# Fitting a nanobody to a CENP-V/GFA domain protein

A phenylalanine sits beside a leucine in a short helix near the end of the target chain, its aromatic ring offering a broad nonpolar face. The target is a CENP-V/GFA domain-containing protein from Enterobacterales, and the binder is a 119-residue nanobody.

Target sequence: MPKGQCLCGSVKLTINQPIDTVHVCHCGMCLKWNGGPGMTIGYEGEPEIEGSEFITRFASSEWAERAFCKQCGTHLFYHLHSPSTYYLSAPLFDESKNAKMGTQIYIDCKPNYYNFVEKTPMLTEQDILNLFTNKS

Starting nanobody: QVQLQESGGGLVQPGGSLRLSCAASGFTFSNYPMSWVRQAPGEGREWVSSIGSGGGSTYYADSVKGRFTIARDNVKNTLYLLMDSLKSDDTAVYYCARISRTTLDLDSWGQGTQVTVSS

Every structure and binding effect here is computed, and none is measured. Numbering runs sequentially along each chain, not by an antibody scheme. Each mutant is made from the parent, the best design so far. The first parent is the starting nanobody, which cannot be placed reliably on the target.

1. Q: Is predicted binding preserved in the R101L mutant? A: No, it is reduced. This CDR3 mutation trades a long, positively charged side chain for a shorter, nonpolar one. Neither parent nor mutant has a dependable position on the target, so contacts cannot explain the loss. The parent keeps R101.

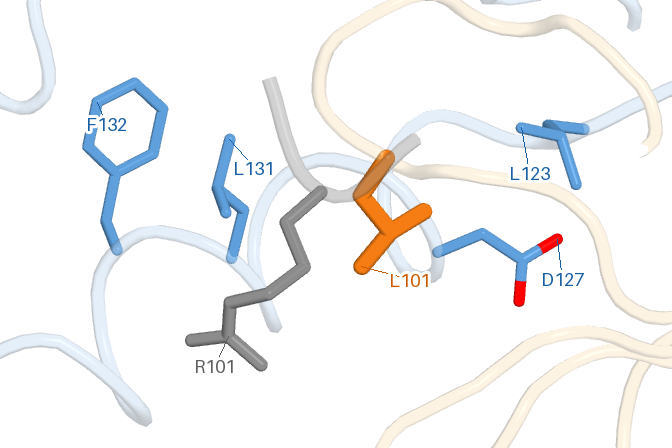
R101L near target L131 and F132, with the old side chain in gray, the new one in orange and target residues in blue. Throughout, dashed lines are the polar contacts of just the one model drawn; only those that persist from model to model count as bonds in the text.

2. Q: With P33A, would the binder be expected to hold the target more firmly? A: No, less firmly. Alanine removes the proline ring that restrains the CDR1 backbone. A looser loop might be the cost, but the binding arrangement is still too uncertain to tell. P33 stays.

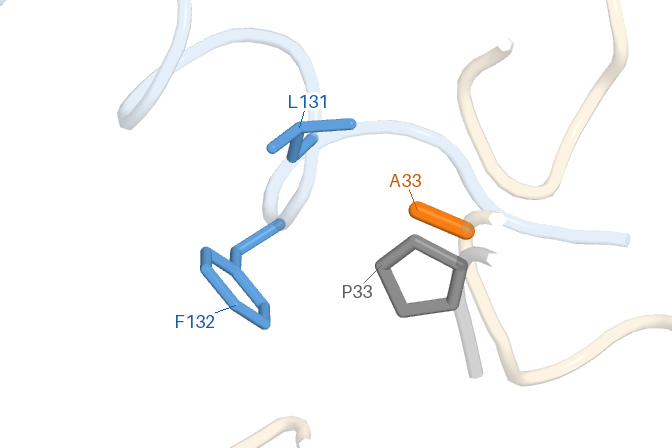
P33A beside target L131 and F132.

3. Q: Is the S53L mutant predicted to be a stronger binder than the parent? A: Yes, far stronger. The nanobody now takes up a well-defined position. In CDR2, L53 rests against target F132 and forms a backbone-to-backbone hydrogen bond with target L131. A side chain with more nonpolar surface than serine probably helps seat the loop against the aromatic ring. This mutant becomes the parent.

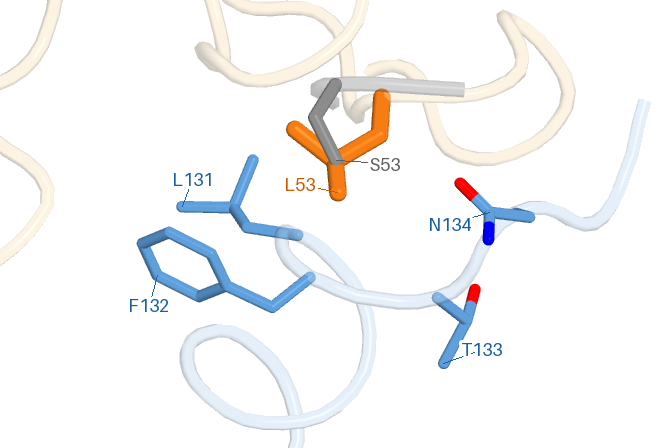
S53L with target L131, F132, T133 and N134.

4. Q: What is the net effect on modelled binding when the parent takes L53F and L104Y? A: Essentially none. F53 keeps leucine's contacts and also reaches target T133 and N134. In CDR3, Y104 retains the backbone hydrogen bond to target T103 and the packing against target I105, I128 and F132. Binder Y59 gains a hydrogen bond to target N130, while binder T103 leaves target G42. The mutations could be neutral or could cancel, and the parent is unchanged.

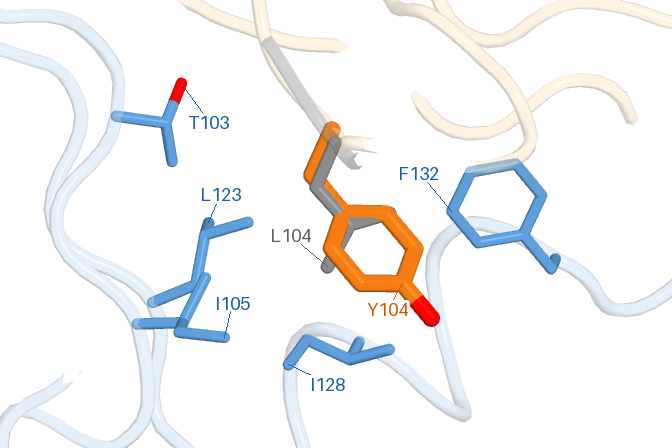
L104Y among target T103, I105, L123, I128 and F132.

5. Q: Good or bad for predicted binding: T103Y in the nanobody? A: Very bad. The parent's threonine, in CDR3, fits against target G42 and Y87, whereas the mutant no longer settles into a reliable position. The much larger tyrosine may simply have no room there. The threonine stays.

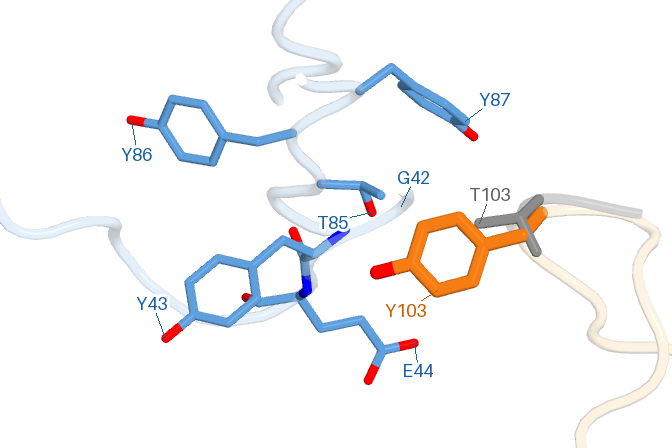
Binder T103Y near target G42, E44 and Y87.

6. Q: Is computed binding preserved with L104Y alone? A: Preserved and improved. Like leucine, tyrosine lies against target I105, I128 and F132 and bonds through its backbone to target T103. Binder Y59 again gains its hydrogen bond to target N130, and binder T103 loses touch with target G42. The ring may fill this hydrophobic patch better, and the result suggests that L53F offset the benefit in mutant 4. L104Y is carried forward.

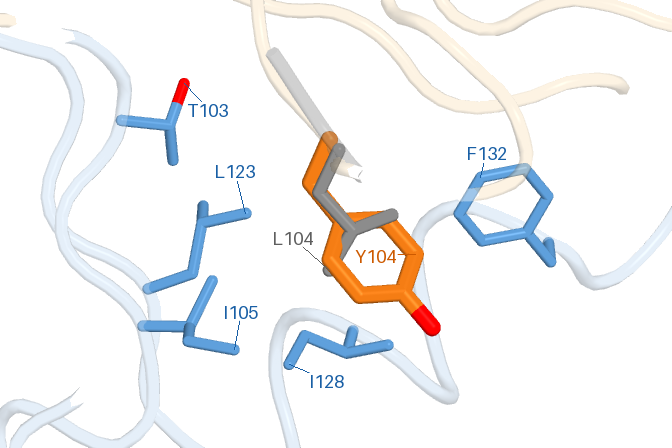
L104Y with target T103, I105, I128 and F132.

7. Q: Given G54T, would the modelled binder grip the target more firmly? A: No, about as firmly as before. The CDR2 glycine only grazes the target's tail, T133 to S136. Threonine makes fuller contact with target N134, but binder G56 loses its backbone hydrogen bond with target K135. Gain and loss may balance, and the parent keeps G54.

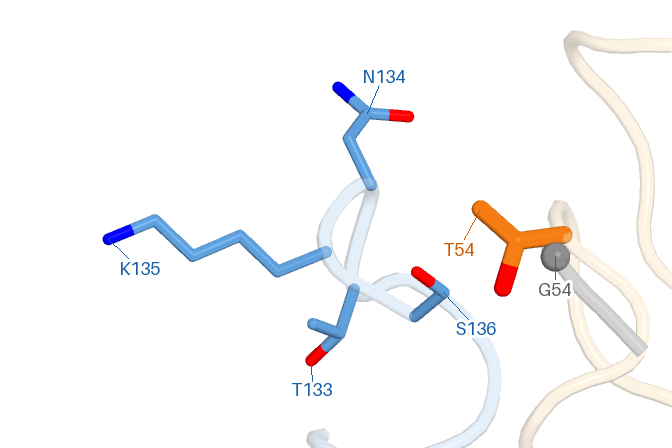
G54T alongside target T133, N134, K135 and S136.

8. Q: Is the I99L mutant expected to bind more strongly than the parent? A: No, the two are about equivalent. Isoleucine at this CDR3 position just brushes target L131. Leucine, the same size but branched differently, meets target F132, and binder Y104 adds packing against target T103. Extra contact does not always bring a predicted gain, and I99 stays.

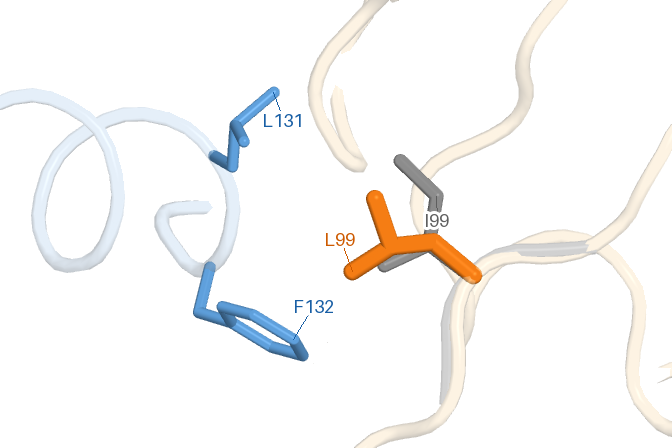
I99L next to target L131 and F132.

9. Q: What is the net effect of G54N with R101I? A: A large loss in predicted binding. Where glycine skimmed the tail, N54 hydrogen-bonds to the backbone of target N134, while binder G56 loses its bond with target K135. I101 touches target F132, as arginine did. The G56 bond also disappears in mutant 7 without a net penalty, which casts suspicion on R101I, but this pair cannot separate the causes. Neither mutation is kept.

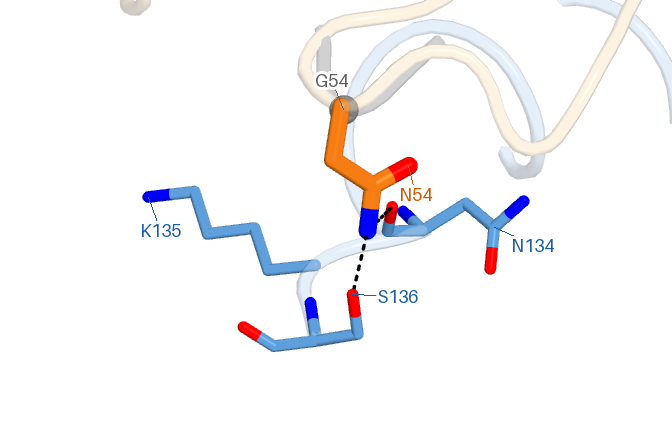
G54N beside target N134, K135 and S136.

10. Q: Good or bad for modelled binding: G54R with Y104F? A: Bad. R54 lies along target N134, K135 and S136 and bonds to the N134 backbone. F104 keeps tyrosine's contacts despite lacking its hydroxyl. Binder Y59 gains a hydrogen bond to target D127, and binder G56 loses its bond with target K135. The cost could lie in putting arginine beside that lysine, in removing the hydroxyl, or in both. The parent stands.

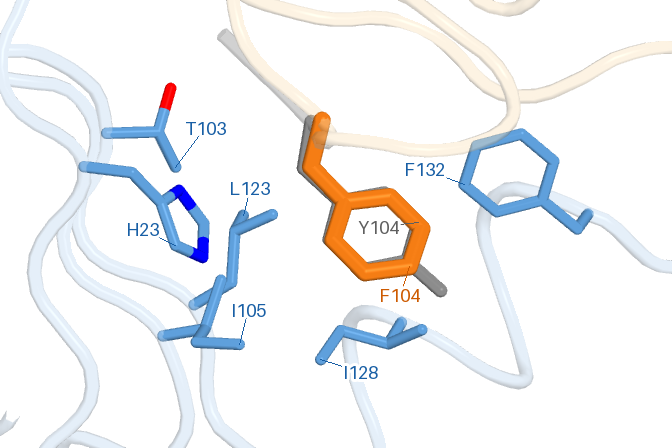
Y104F among target H23, T103, I105, I128 and F132.

11. Q: Is predicted binding preserved in the mutant carrying G52S and Y59W? A: Preserved and improved. In CDR2, S52 rests on target L131, which glycine hardly reached. W59 keeps tyrosine's packing against target D127 and L131, and it now hydrogen-bonds to D127 instead of target N130, which it leans against. Binder G54 gains a backbone bond with target T133, while binder S57 gives up its bond and packing with N130. Fuller coverage of the helix may explain the gain, though neither mutation can be credited alone. Both enter the parent.

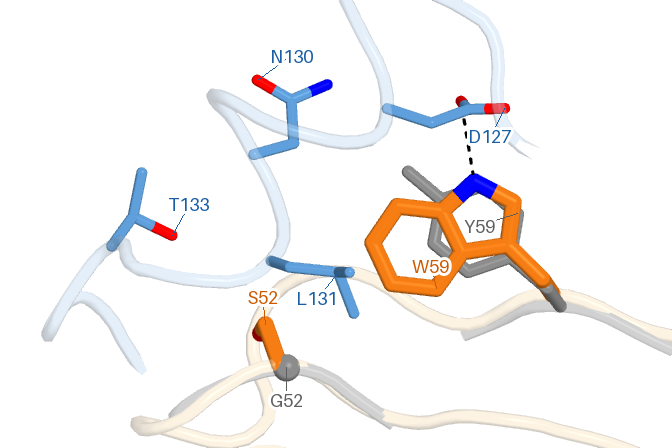
Y59W and G52S with target D127, N130, L131 and T133.

12. Q: With P33K and R101Q, would the binder be expected to hold on more firmly? A: No, far less firmly. In the parent, P33 sits against target L131 and F132, and R101 also lies on F132. The mutant has no trustworthy placement. A charged lysine plausibly suits this nonpolar surface poorly, although losing arginine may matter too. Both mutations are dropped.

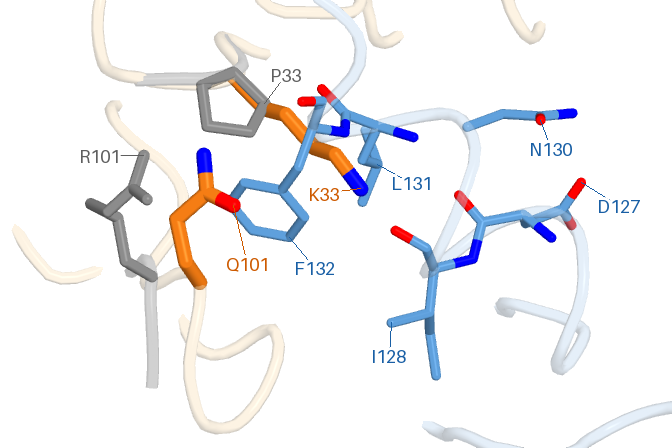
P33K and R101Q laid onto the parent's pose, near target I128, L131 and F132.

13. Q: Is the L53F mutant a stronger binder than the current parent? A: No, it is predicted to be weaker. Phenylalanine keeps the backbone bond with target L131 and extends the packing from target F132 to T133 and N134. Binder Y104 picks up target L123, but binder G54 loses its backbone bond with target T133. The bulkier ring may disturb the seating of CDR2, in line with mutant 4. L53 stays.

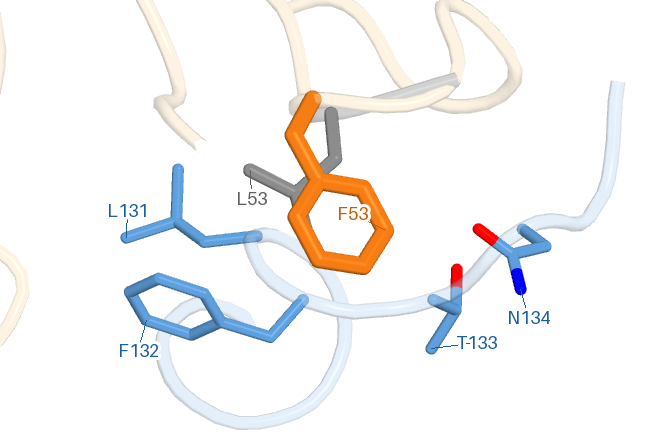
L53F with target L131, F132, T133 and N134.

14. Q: What is the net effect of G54F on computed binding? A: No appreciable effect. Glycine's backbone hydrogen bond with target T133 gives way to packing against target N134 and S136. The new contact may repay the lost bond, or the bond may be worth little, so its loss is an uncertain explanation for mutant 13. The parent keeps glycine.

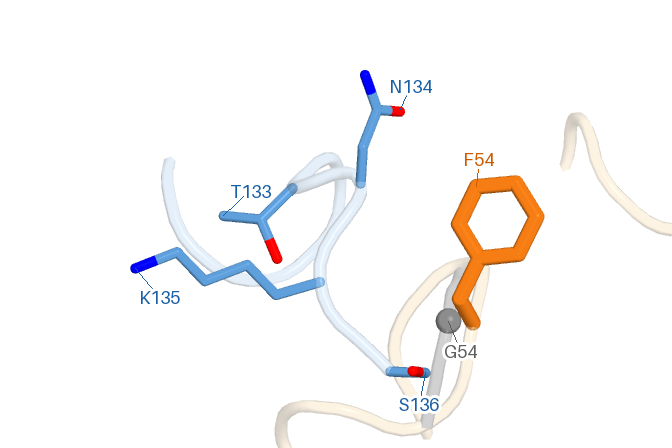
G54F alongside target T133, N134, K135 and S136.

15. Q: Good or bad for predicted binding: S52Y with S57R? A: Very bad. The parent's small S52 sits directly against target L131, while S57 is only in glancing contact with target N130 and T133. With both enlarged, the nanobody cannot be positioned with confidence. Crowding at the helix is a reasonable guess, but either mutation could be responsible. Neither is kept.

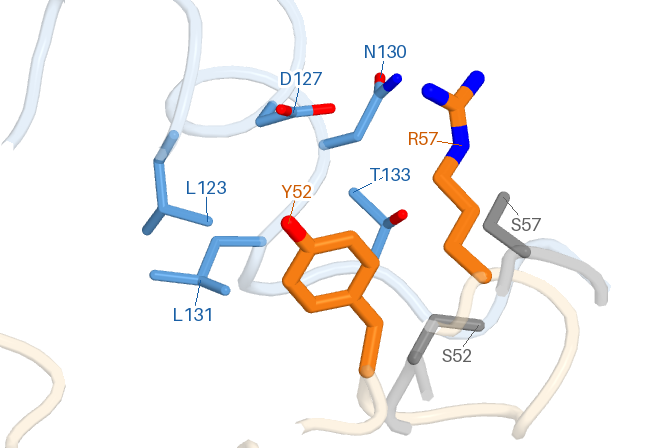
S52Y and S57R near target D127, N130, L131 and T133.

16. Q: Is modelled binding preserved in the G56T mutant? A: No, it is reduced. This CDR2 glycine pairs backbone to backbone with target K135. Threonine substitutes a side-chain hydrogen bond to that backbone and touches target K135 and S136. Glycine can adopt backbone angles that are awkward for threonine, so strain in the loop may outweigh the added contact. G56 stays.

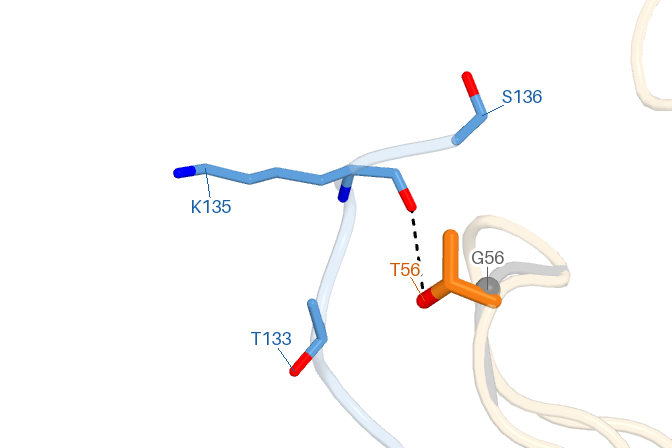
G56T beside target T133, K135 and S136.

17. Q: Is the R101F mutant predicted to bind more strongly than the parent? A: No, far more weakly. Both side chains lie against target F132, so the contacts do not explain the drop. Every mutant that replaces R101, whether with leucine, isoleucine, glutamine or phenylalanine, fares worse, which suggests that its charge or reach matters. Arginine stays.

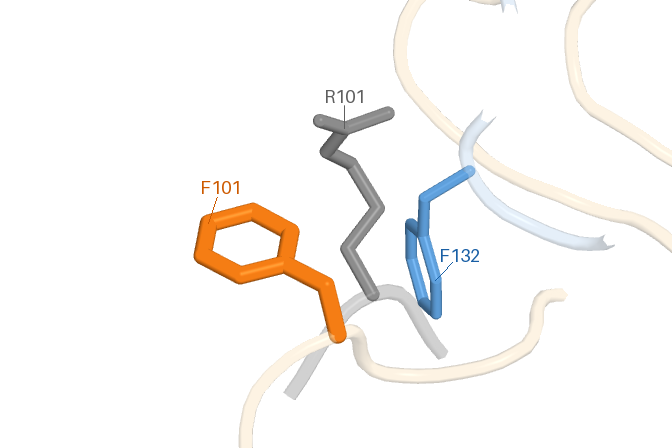
R101F next to target F132.

18. Q: What is the net effect on predicted binding when the parent takes L53T? A: Essentially none. Threonine keeps the backbone bond with target L131 and the contact with target F132, and it adds hydrogen bonds to target N134 and the backbone of target T133. These polar contacts may make up for its smaller nonpolar surface. The parent retains leucine.

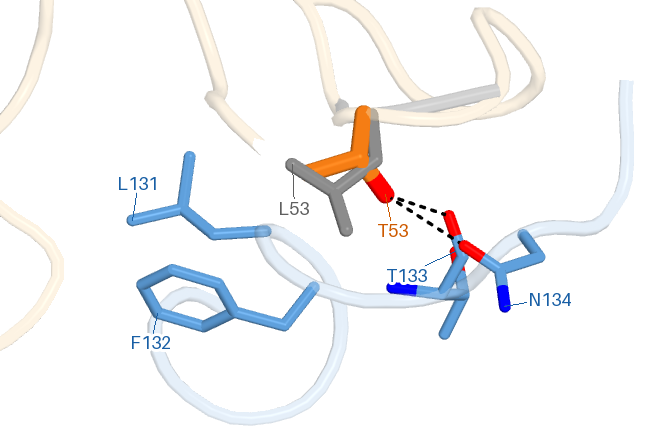
L53T with target L131, F132, T133 and N134.

The best design overall is mutant 11, which carries G52S, S53L, Y59W and L104Y. It is predicted to bind far better than the starting nanobody, with a confidently modelled interface.

Final nanobody: QVQLQESGGGLVQPGGSLRLSCAASGFTFSNYPMSWVRQAPGEGREWVSSISLGGGSTWYADSVKGRFTIARDNVKNTLYLLMDSLKSDDTAVYYCARISRTTYDLDSWGQGTQVTVSS

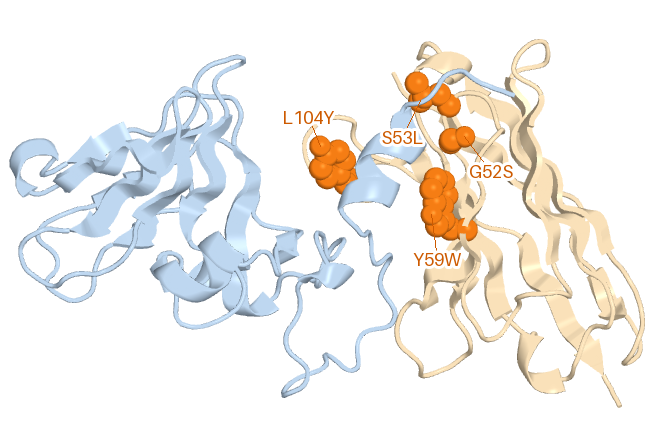
The whole final complex, with the target in pale blue, the binder in pale orange and the side chains that differ from the start as orange spheres.

What does this target want from a binder? The predictions favor close coverage of its helix around L131 and F132, supplied by binder P33, S52, L53, W59, R101 and Y104. Binder position 53 suits a medium-sized side chain that reaches F132, with leucine and threonine about equal. At 104, tyrosine is favored over leucine against target I105, I128 and F132. Serine at 52 and tryptophan at 59 are favored as a pair, and proline at 33, glycine at 56 and arginine at 101 are best retained.

Binder E46, W47 and L106 extend the modelled interface to target K119 through P121. Binder T102 meets target E44 and Y87, and binder D105 meets target T21, H23 and T103. No mutant tests these supporting positions.

The predictions argue against phenylalanine at binder positions 53 or 101, tyrosine at 103, and bulky residues at 52 and 57 together. Added contact with the target's tail is a poor guide on its own, since no mutant with a larger side chain at 54 or 56 improves predicted binding.